Q: The target is a response regulatory domain-containing protein from an unclassified Devosia, with this sequence: MTTLAGKHILVLEDEYLLAMEVVDALEELGAVVVGPAHRIDVALGLLDGSRMDAALLDVNIGGLPSTPVAKRLQDLGIPIVYATGYGVQADVAPGSAIIDKPYTLEQMSAALFTAINGR

The starting nanobody is: QVQLVESGGGSVQPGGSLRLSCVVSGYGFTINAVGWFRQVPGKGLEWVSGIIISYDIAYYADSVKGRFTISQDNAKNTVYLQMNSLKPEDTAMYYCAALATDEETGEDDLYWGKGTQVTVSS

The two are predicted to dock like this:
């Protein structure tokens, strides 16, 4: 059983319904969700004041790449799981996990667990 | 309503430079980010560069890093793309786009300009 109990996880996802499903699933596993953020500038603001164990980042937010959030997370040593659209090549941080949309909540939680524990 | 007007396109030889401008207006909207995209006929839209307005954070596609510089002049409501060391493969229609929040509704959306042509040829 994968557990994320007590882990602080940033969620950056512009699709509101998916974001809500992700939050519900992560909280069921005992995580503390930071966000969800639906814009890059909002996510950057959350990083300035919050403890983070990992982040789940959509590669694109509102039509723009989420790279500035990813760079700040890398600078802070926070592991990233990227969610990508089908068939999209993404410029992602070296060593980051990538999951393809559509993904199951089990794929998401397993990727986050692995990212946290491989650090 | 958000309106974007691009200018500064044209024809140059390989190795040349151009500066694109994007004037952004939108009474009742907050502009959160501006991006430059390009399109070659028969191909999809490619993201080139973006700037997060409130943070003044610029970022770039790998294909243009070190050659292109995005910047802003908030007093003029303008975002610039300085394009140096231009290559034939940079030939495209260039569009700016703004991610903006409607101050009344809180809704975010992406608004587009009509484009400016850049041609790099011998």
């Amino acid at each position: 059983m994968t557990t994320l109990a007590g882990k602080h996880i940033l969620v950056l996802e512009d699709e509101y319904l998916l974001a809500m499903e992700v939050v519900d699933a992560l909280e069921e596993l005992g995580a503390v969700v930071v966000g969800p953020a639906h814009r890059i500038d909002v996510a950057l603001g959350l990083l300035d004041g919050s403890r983070m164990d990992a982040a789940l980042l959509d590669v694109n937010i509102g039509g723009l790449p989420s790279t500035p959030v990813a760079k700040r997370l890398q600078d802070l040593g926070i592991p990233i799981v990227y969610a990508t659209g089908y068939g999209v090549q993404a410029d992602v941080a070296p060593g980051s996990a990538i999951i393809d949309k559509p993904y199951t909540l089990e794929q998401m939680s397993a990727a986050l667990f692995t990212a946290i524990n491989g650090r | 309503q958000v309106q974007l007007v691009e200018s500064g396109g044209g024809s140059v030889q390989p190795g040349g430079s151009l500066r694109l401008s994007c004037v952004v207006s939108g009474y009742g909207f907050t502009i959160n980010a501006v991006g430059w995209f390009r399109q070659v006929p028969g191909k999809g839209l490619e993201w080139v560069s973006g700037i997060i307005i409130s943070y003044d954070i610029a970022y770039y596609a790998d294909s243009v890093k070190g050659r292109f510089t995005i910047s802003q002049d908030n007093a003029k409501n303008t975002v610039y793309l300085q394009m140096n060391s231009l290559k034939p493969e940079d030939t495209a229609m260039y569009y700016c786009a703004a991610l903006a929040t409607d101050e009344e509704t809180g809704e975010d959306d992406l608004y587009w300009g009509k484009g400016t042509q850049v041609t790099v040829s011998s």

A: All the structures and binding effects discussed here are predicted by computation, not measured in a laboratory.

Q: Numbering sequentially along each chain, the binder's Ala33, in CDR1, just grazes target Leu64. Does predicted binding go down with Ala33Gly?

A: Yes, it falls sharply, and the variant has no reliable pose. Glycine may loosen the loop, since so faint a contact hardly explains the loss. The starting design remains the baseline.

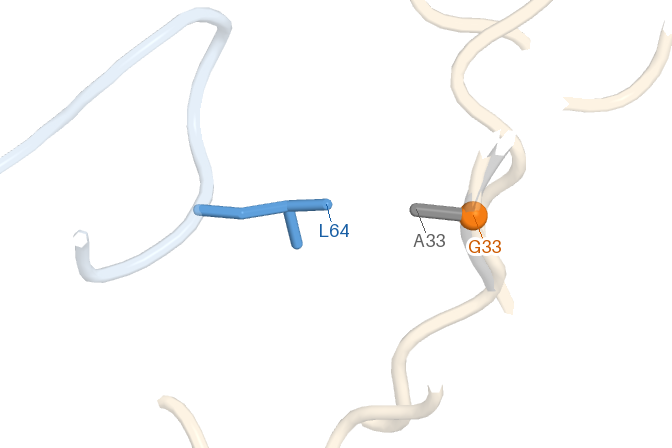
Ala33Gly is laid onto the baseline pose by target Leu64, with the old side chain gray, the new residue orange and the target blue. Throughout, dashed lines are the polar contacts of just the one model drawn; the description keeps to bonds found in a majority of the models.

Q: The binder's Leu110, in CDR3, brushes target Gly62 and Gly63. Is Leu110Phe beneficial, detrimental or neutral?

A: Neutral, as predicted here. The ring rests against target Gly62 and Leu64, but the added contact brings no apparent gain, so leucine stays.

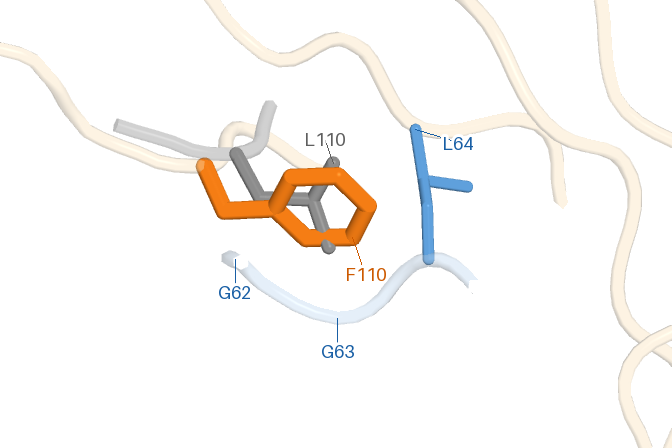
Leu110Phe is shown with target Gly62, Gly63 and Leu64.

Q: In CDR2, Tyr55 lies against target Asp41 and Leu44 and hydrogen-bonds to the backbone of Gly45. Does Tyr55Trp bind the target more firmly than the baseline?

A: No, far less firmly in the prediction, with no dependable placement. Tryptophan is bulkier and lacks the hydroxyl, so it probably cannot reproduce tyrosine's fit on this helix.

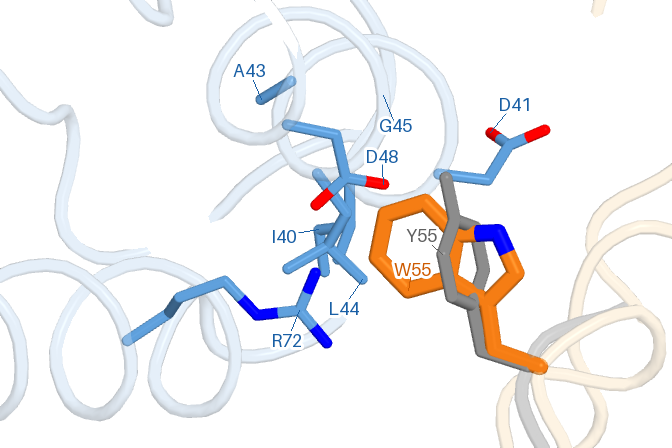
Tyr55Trp is overlaid on the baseline pose near target Asp41, Leu44 and Gly45.

Q: Asn32, in CDR1, leans on target Arg39. What is the expected affinity change for Asn32Tyr?

A: A large decrease, and no convincing pose emerges. The ring may be too big for the space beside that arginine.

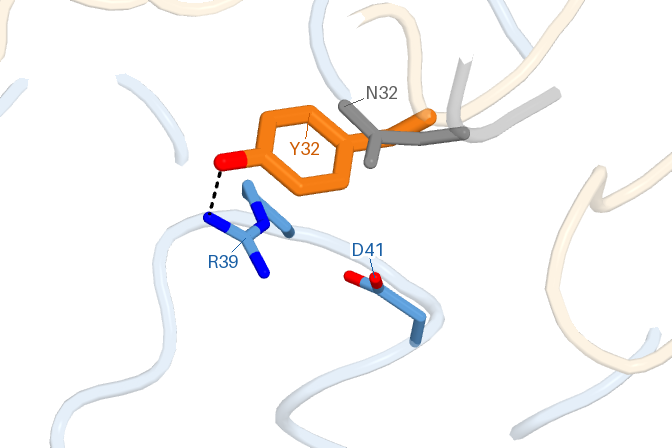
Asn32Tyr appears beside target Arg39 and Asp41.

Q: Back at the binder's Leu110, which skims target Gly62 and Gly63, does swapping in Leu110Ile change the hold?

A: Yes, the modelled hold is far weaker, and the pose is uncertain. Those light contacts don't explain it. Since phenylalanine is tolerated, isoleucine's branching next to the backbone may disturb CDR3.

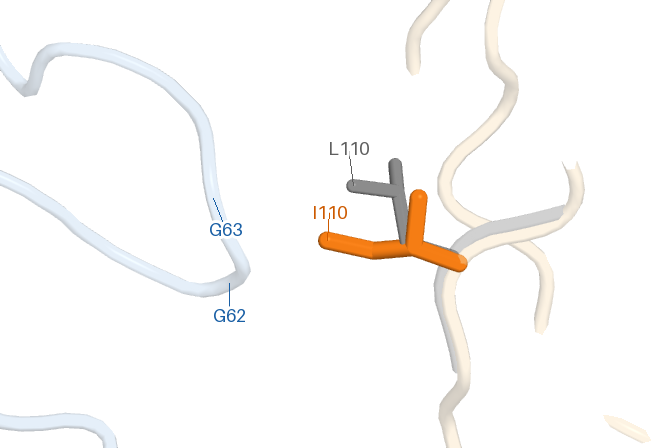
Leu110Ile is laid onto the baseline pose by target Gly62 and Gly63.

Q: Tyr59, in CDR2, contacts target Pro65, Thr67 and Pro68 and hydrogen-bonds to the Pro65 backbone. Does binding drop after Tyr59Leu?

A: Yes, predicted binding drops steeply, leaving no trustworthy pose. Leucine offers neither a flat ring to set against the prolines nor a hydroxyl, and either loss could matter.

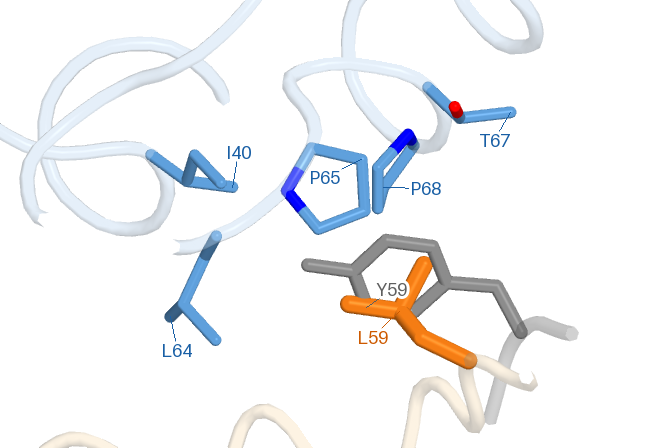
Tyr59Leu is shown with target Pro65, Thr67 and Pro68.

Q: Gly35, in CDR1, makes only glancing contact with target Leu64. Which label fits Gly35Glu: beneficial, detrimental or neutral?

A: Strongly detrimental in the prediction, and the binder cannot be placed with confidence. A long, charged side chain probably finds little room and no partner beside that leucine.

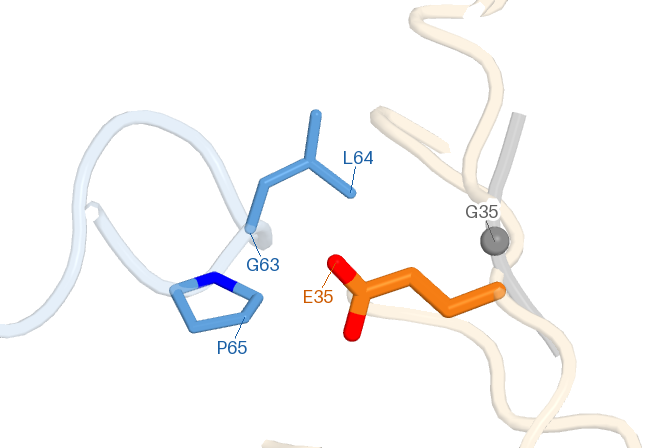
Gly35Glu appears with target Gly63, Leu64 and Pro65.

Q: Tyr59Val replaces the binder's ring at target Pro65, Thr67 and Pro68 with a small branched group. Is the target held more firmly?

A: No, it is predicted to be held much less firmly, without a clear pose. Valine is likely too short to span this patch, and its side chain cannot hydrogen-bond.

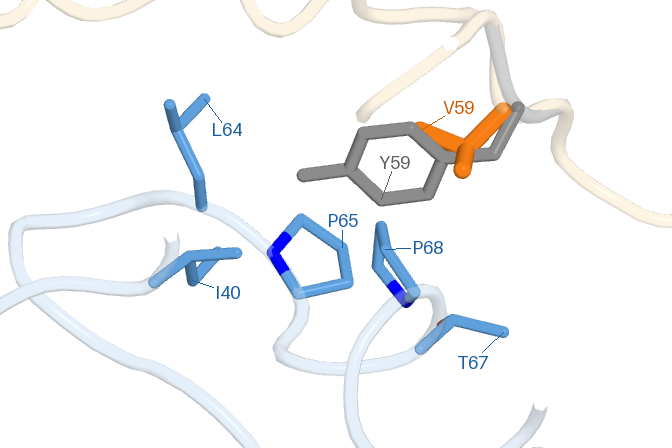
Tyr59Val is overlaid on the baseline pose by target Pro65, Thr67 and Pro68.

Q: What affinity change is expected from Tyr59Ile, at the same binder position over the target's prolines?

A: A large decrease, again with no reliable pose. Three aliphatic replacements fare alike, suggesting that hydrophobicity alone cannot stand in for tyrosine's ring and hydroxyl.

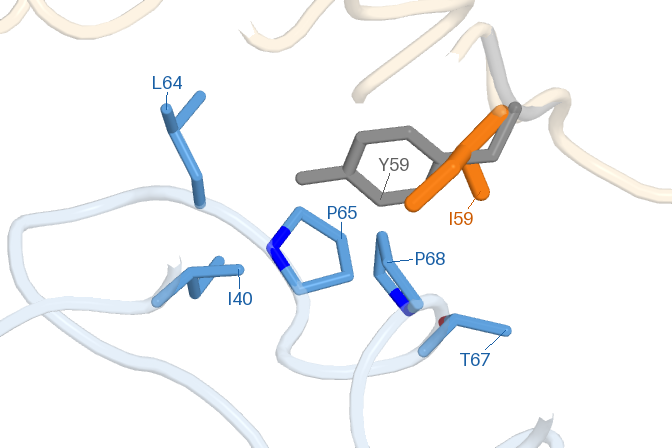
Tyr59Ile is laid onto the baseline pose by target Pro65, Thr67 and Pro68.

Q: Thr101, in CDR3, hydrogen-bonds to target Arg39. With Thr101Ser, does the binder hold on any differently?

A: Yes, it is predicted to hold on better. Serine makes the same bond, so the contacts don't explain the gain, though shedding the methyl may let the hydroxyl settle more comfortably. This variant becomes the baseline.

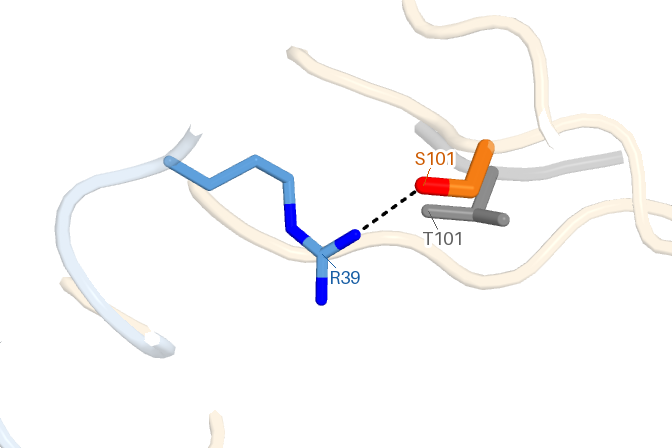
Thr101Ser is shown with target Arg39.

Q: With Ser101 in the binder, does binding go down when Asn32Tyr replaces the asparagine resting on target Arg39?

A: Yes, computed binding again falls a long way, and no pose is credible. The nearby serine apparently does nothing to accommodate the ring, so asparagine stays.

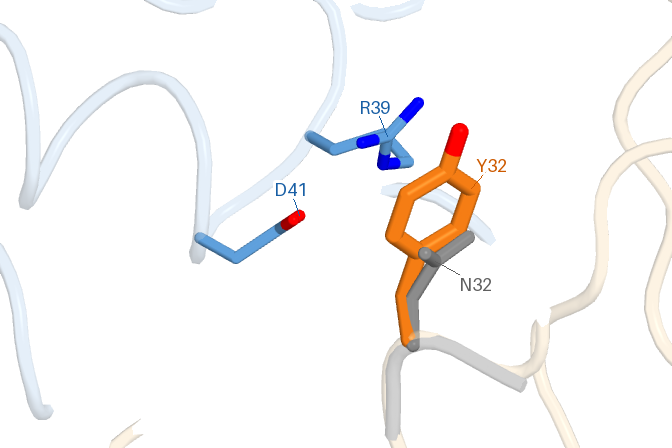
Asn32Tyr is overlaid on the baseline pose near target Arg39 and Asp41.

Q: Leu99, in CDR3, lightly touches target Gly62 and Leu64. Would you label Leu99Asn beneficial, detrimental or neutral?

A: Beneficial, by the prediction. Asparagine forms a hydrogen bond to the backbone of target Gly62. Glycine leaves a loop's backbone accessible, which probably suits an amide better than a loosely fitting leucine. The baseline now carries both Thr101Ser and Leu99Asn.

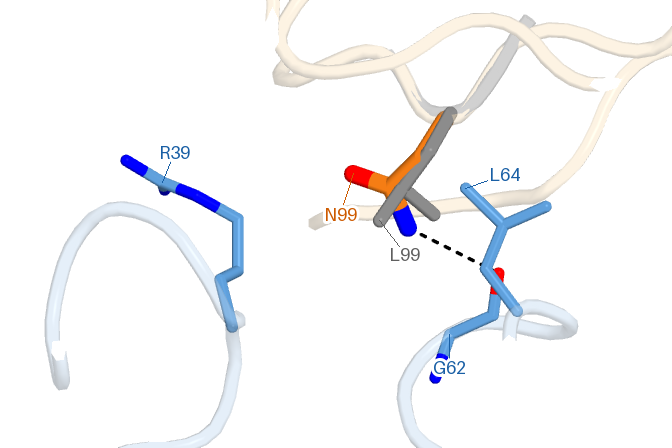
Leu99Asn appears with target Arg39, Gly62 and Leu64.

Q: On this baseline, the binder's Ala33 still grazes target Leu64. Does Ala33Gly leave the target more firmly bound?

A: No, about as firmly in the model, and glycine keeps the faint contact. The same substitution is very costly in the starting design, so the CDR3 changes may make the interface more forgiving, though neither can be singled out. Alanine is retained.

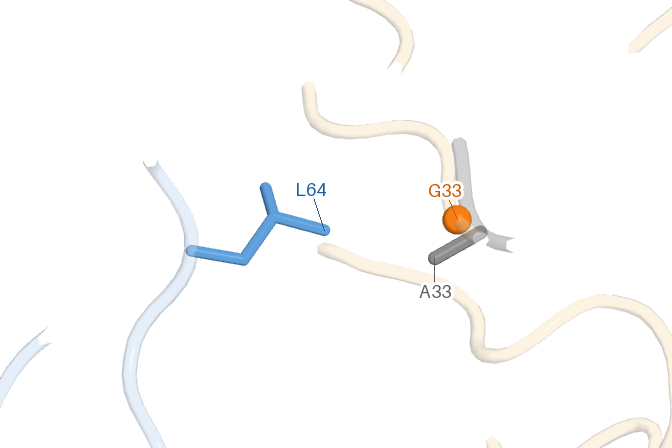
Ala33Gly is shown beside target Leu64.

Q: Ile57, in CDR2, sits against target Pro68. What is the expected affinity change for Ile57Arg?

A: A large decrease, with no dependable pose. Arginine trades a compact nonpolar contact for a flexible, positive side chain, which nearby target Arg72 may repel.

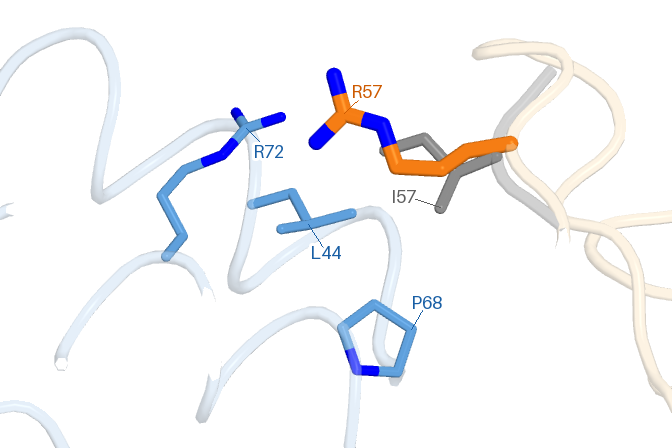
Ile57Arg is laid onto the baseline pose by target Leu44, Pro68 and Arg72.

Q: If Ile57Phe replaces that same binder isoleucine on target Pro68, is the hold any different?

A: Yes, the predicted hold weakens, though less than with arginine. Phenylalanine still meets target Pro68, so nonpolar character seems to preserve the contact while the larger ring fits less well. Isoleucine stays.

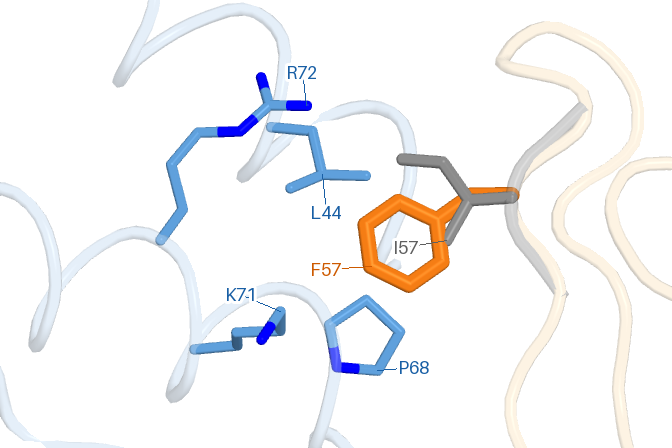
Ile57Phe appears with target Leu44, Pro68, Lys71 and Arg72.

Q: Ile52, in CDR2, nestles against target Ile40 and Asp41. Does binding decline with Ile52Thr?

A: Yes, predicted binding declines greatly, and the placement becomes uncertain. Threonine, being smaller and more polar, probably covers target Ile40 poorly.

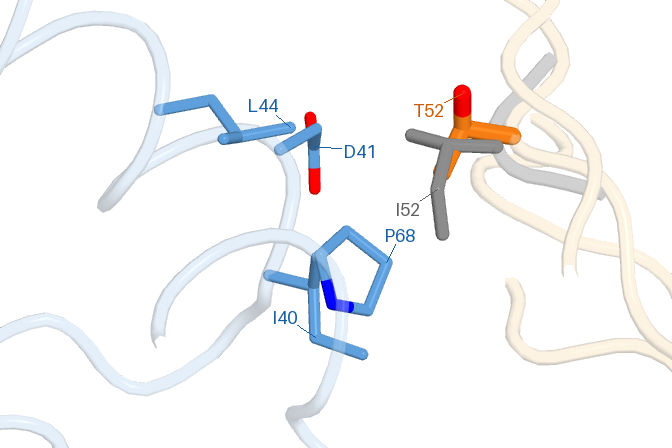
Ile52Thr is overlaid on the baseline pose near target Ile40, Asp41, Leu44 and Pro68.

Q: Tyr55Arg replaces the binder's tyrosine at target Asp41, Leu44 and Gly45. Is it beneficial, detrimental or neutral?

A: Severely detrimental in the prediction. The binder adopts a different pose, where its Arg55 forms salt bridges with target Asp24 and Glu28. Those apparently fail to make up for the original fit, so the baseline stands.

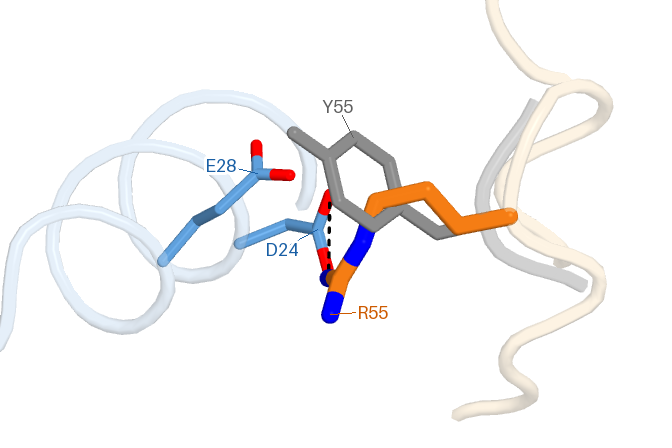
Tyr55Arg is shown with target Asp24 and Glu28, the baseline binder laid onto the variant's pose.

Q: Which design comes out best overall?

A: The one carrying Leu99Asn and Thr101Ser: QVQLVESGGGSVQPGGSLRLSCVVSGYGFTINAVGWFRQVPGKGLEWVSGIIISYDIAYYADSVKGRFTISQDNAKNTVYLQMNSLKPEDTAMYYCAANASDEETGEDDLYWGKGTQVTVSS

It is predicted to bind far better than the starting design, with moderate confidence in the modelled interface.

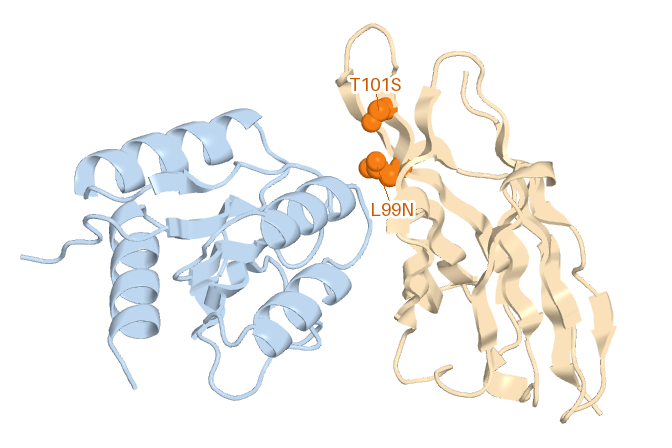
The final complex has the target in pale blue and the binder in pale orange, with binder Asn99 and Ser101 as orange spheres.

Q: What does this target want from a binder?

A: The predictions favor tyrosines at binder positions 55 and 59, each combining a ring contact with a hydrogen bond to the target's backbone, at Gly45 and Pro65 respectively. They favor compact nonpolar isoleucines at 52 and 57, against target Ile40 and Pro68. The binder's framework residues Phe37 and Trp47 cover target Leu64 and Pro65, though no variant tests them.

In CDR3, small polar side chains are favored: Asn99 for the backbone of target Gly62, and Ser101 for target Arg39. That arginine also touches binder Asn32 and forms a salt bridge with binder Asp108, which in the final design hydrogen-bonds to target His38 as well.

On the binder, the predictions argue against aliphatic residues at 59, tryptophan or arginine at 55, arginine or phenylalanine at 57, threonine at 52 and tyrosine at 32. Positions with little contact need care too: glutamate at 35 and isoleucine at 110 carry large predicted costs, and whether glycine is tolerated at 33 depends on the rest of the design.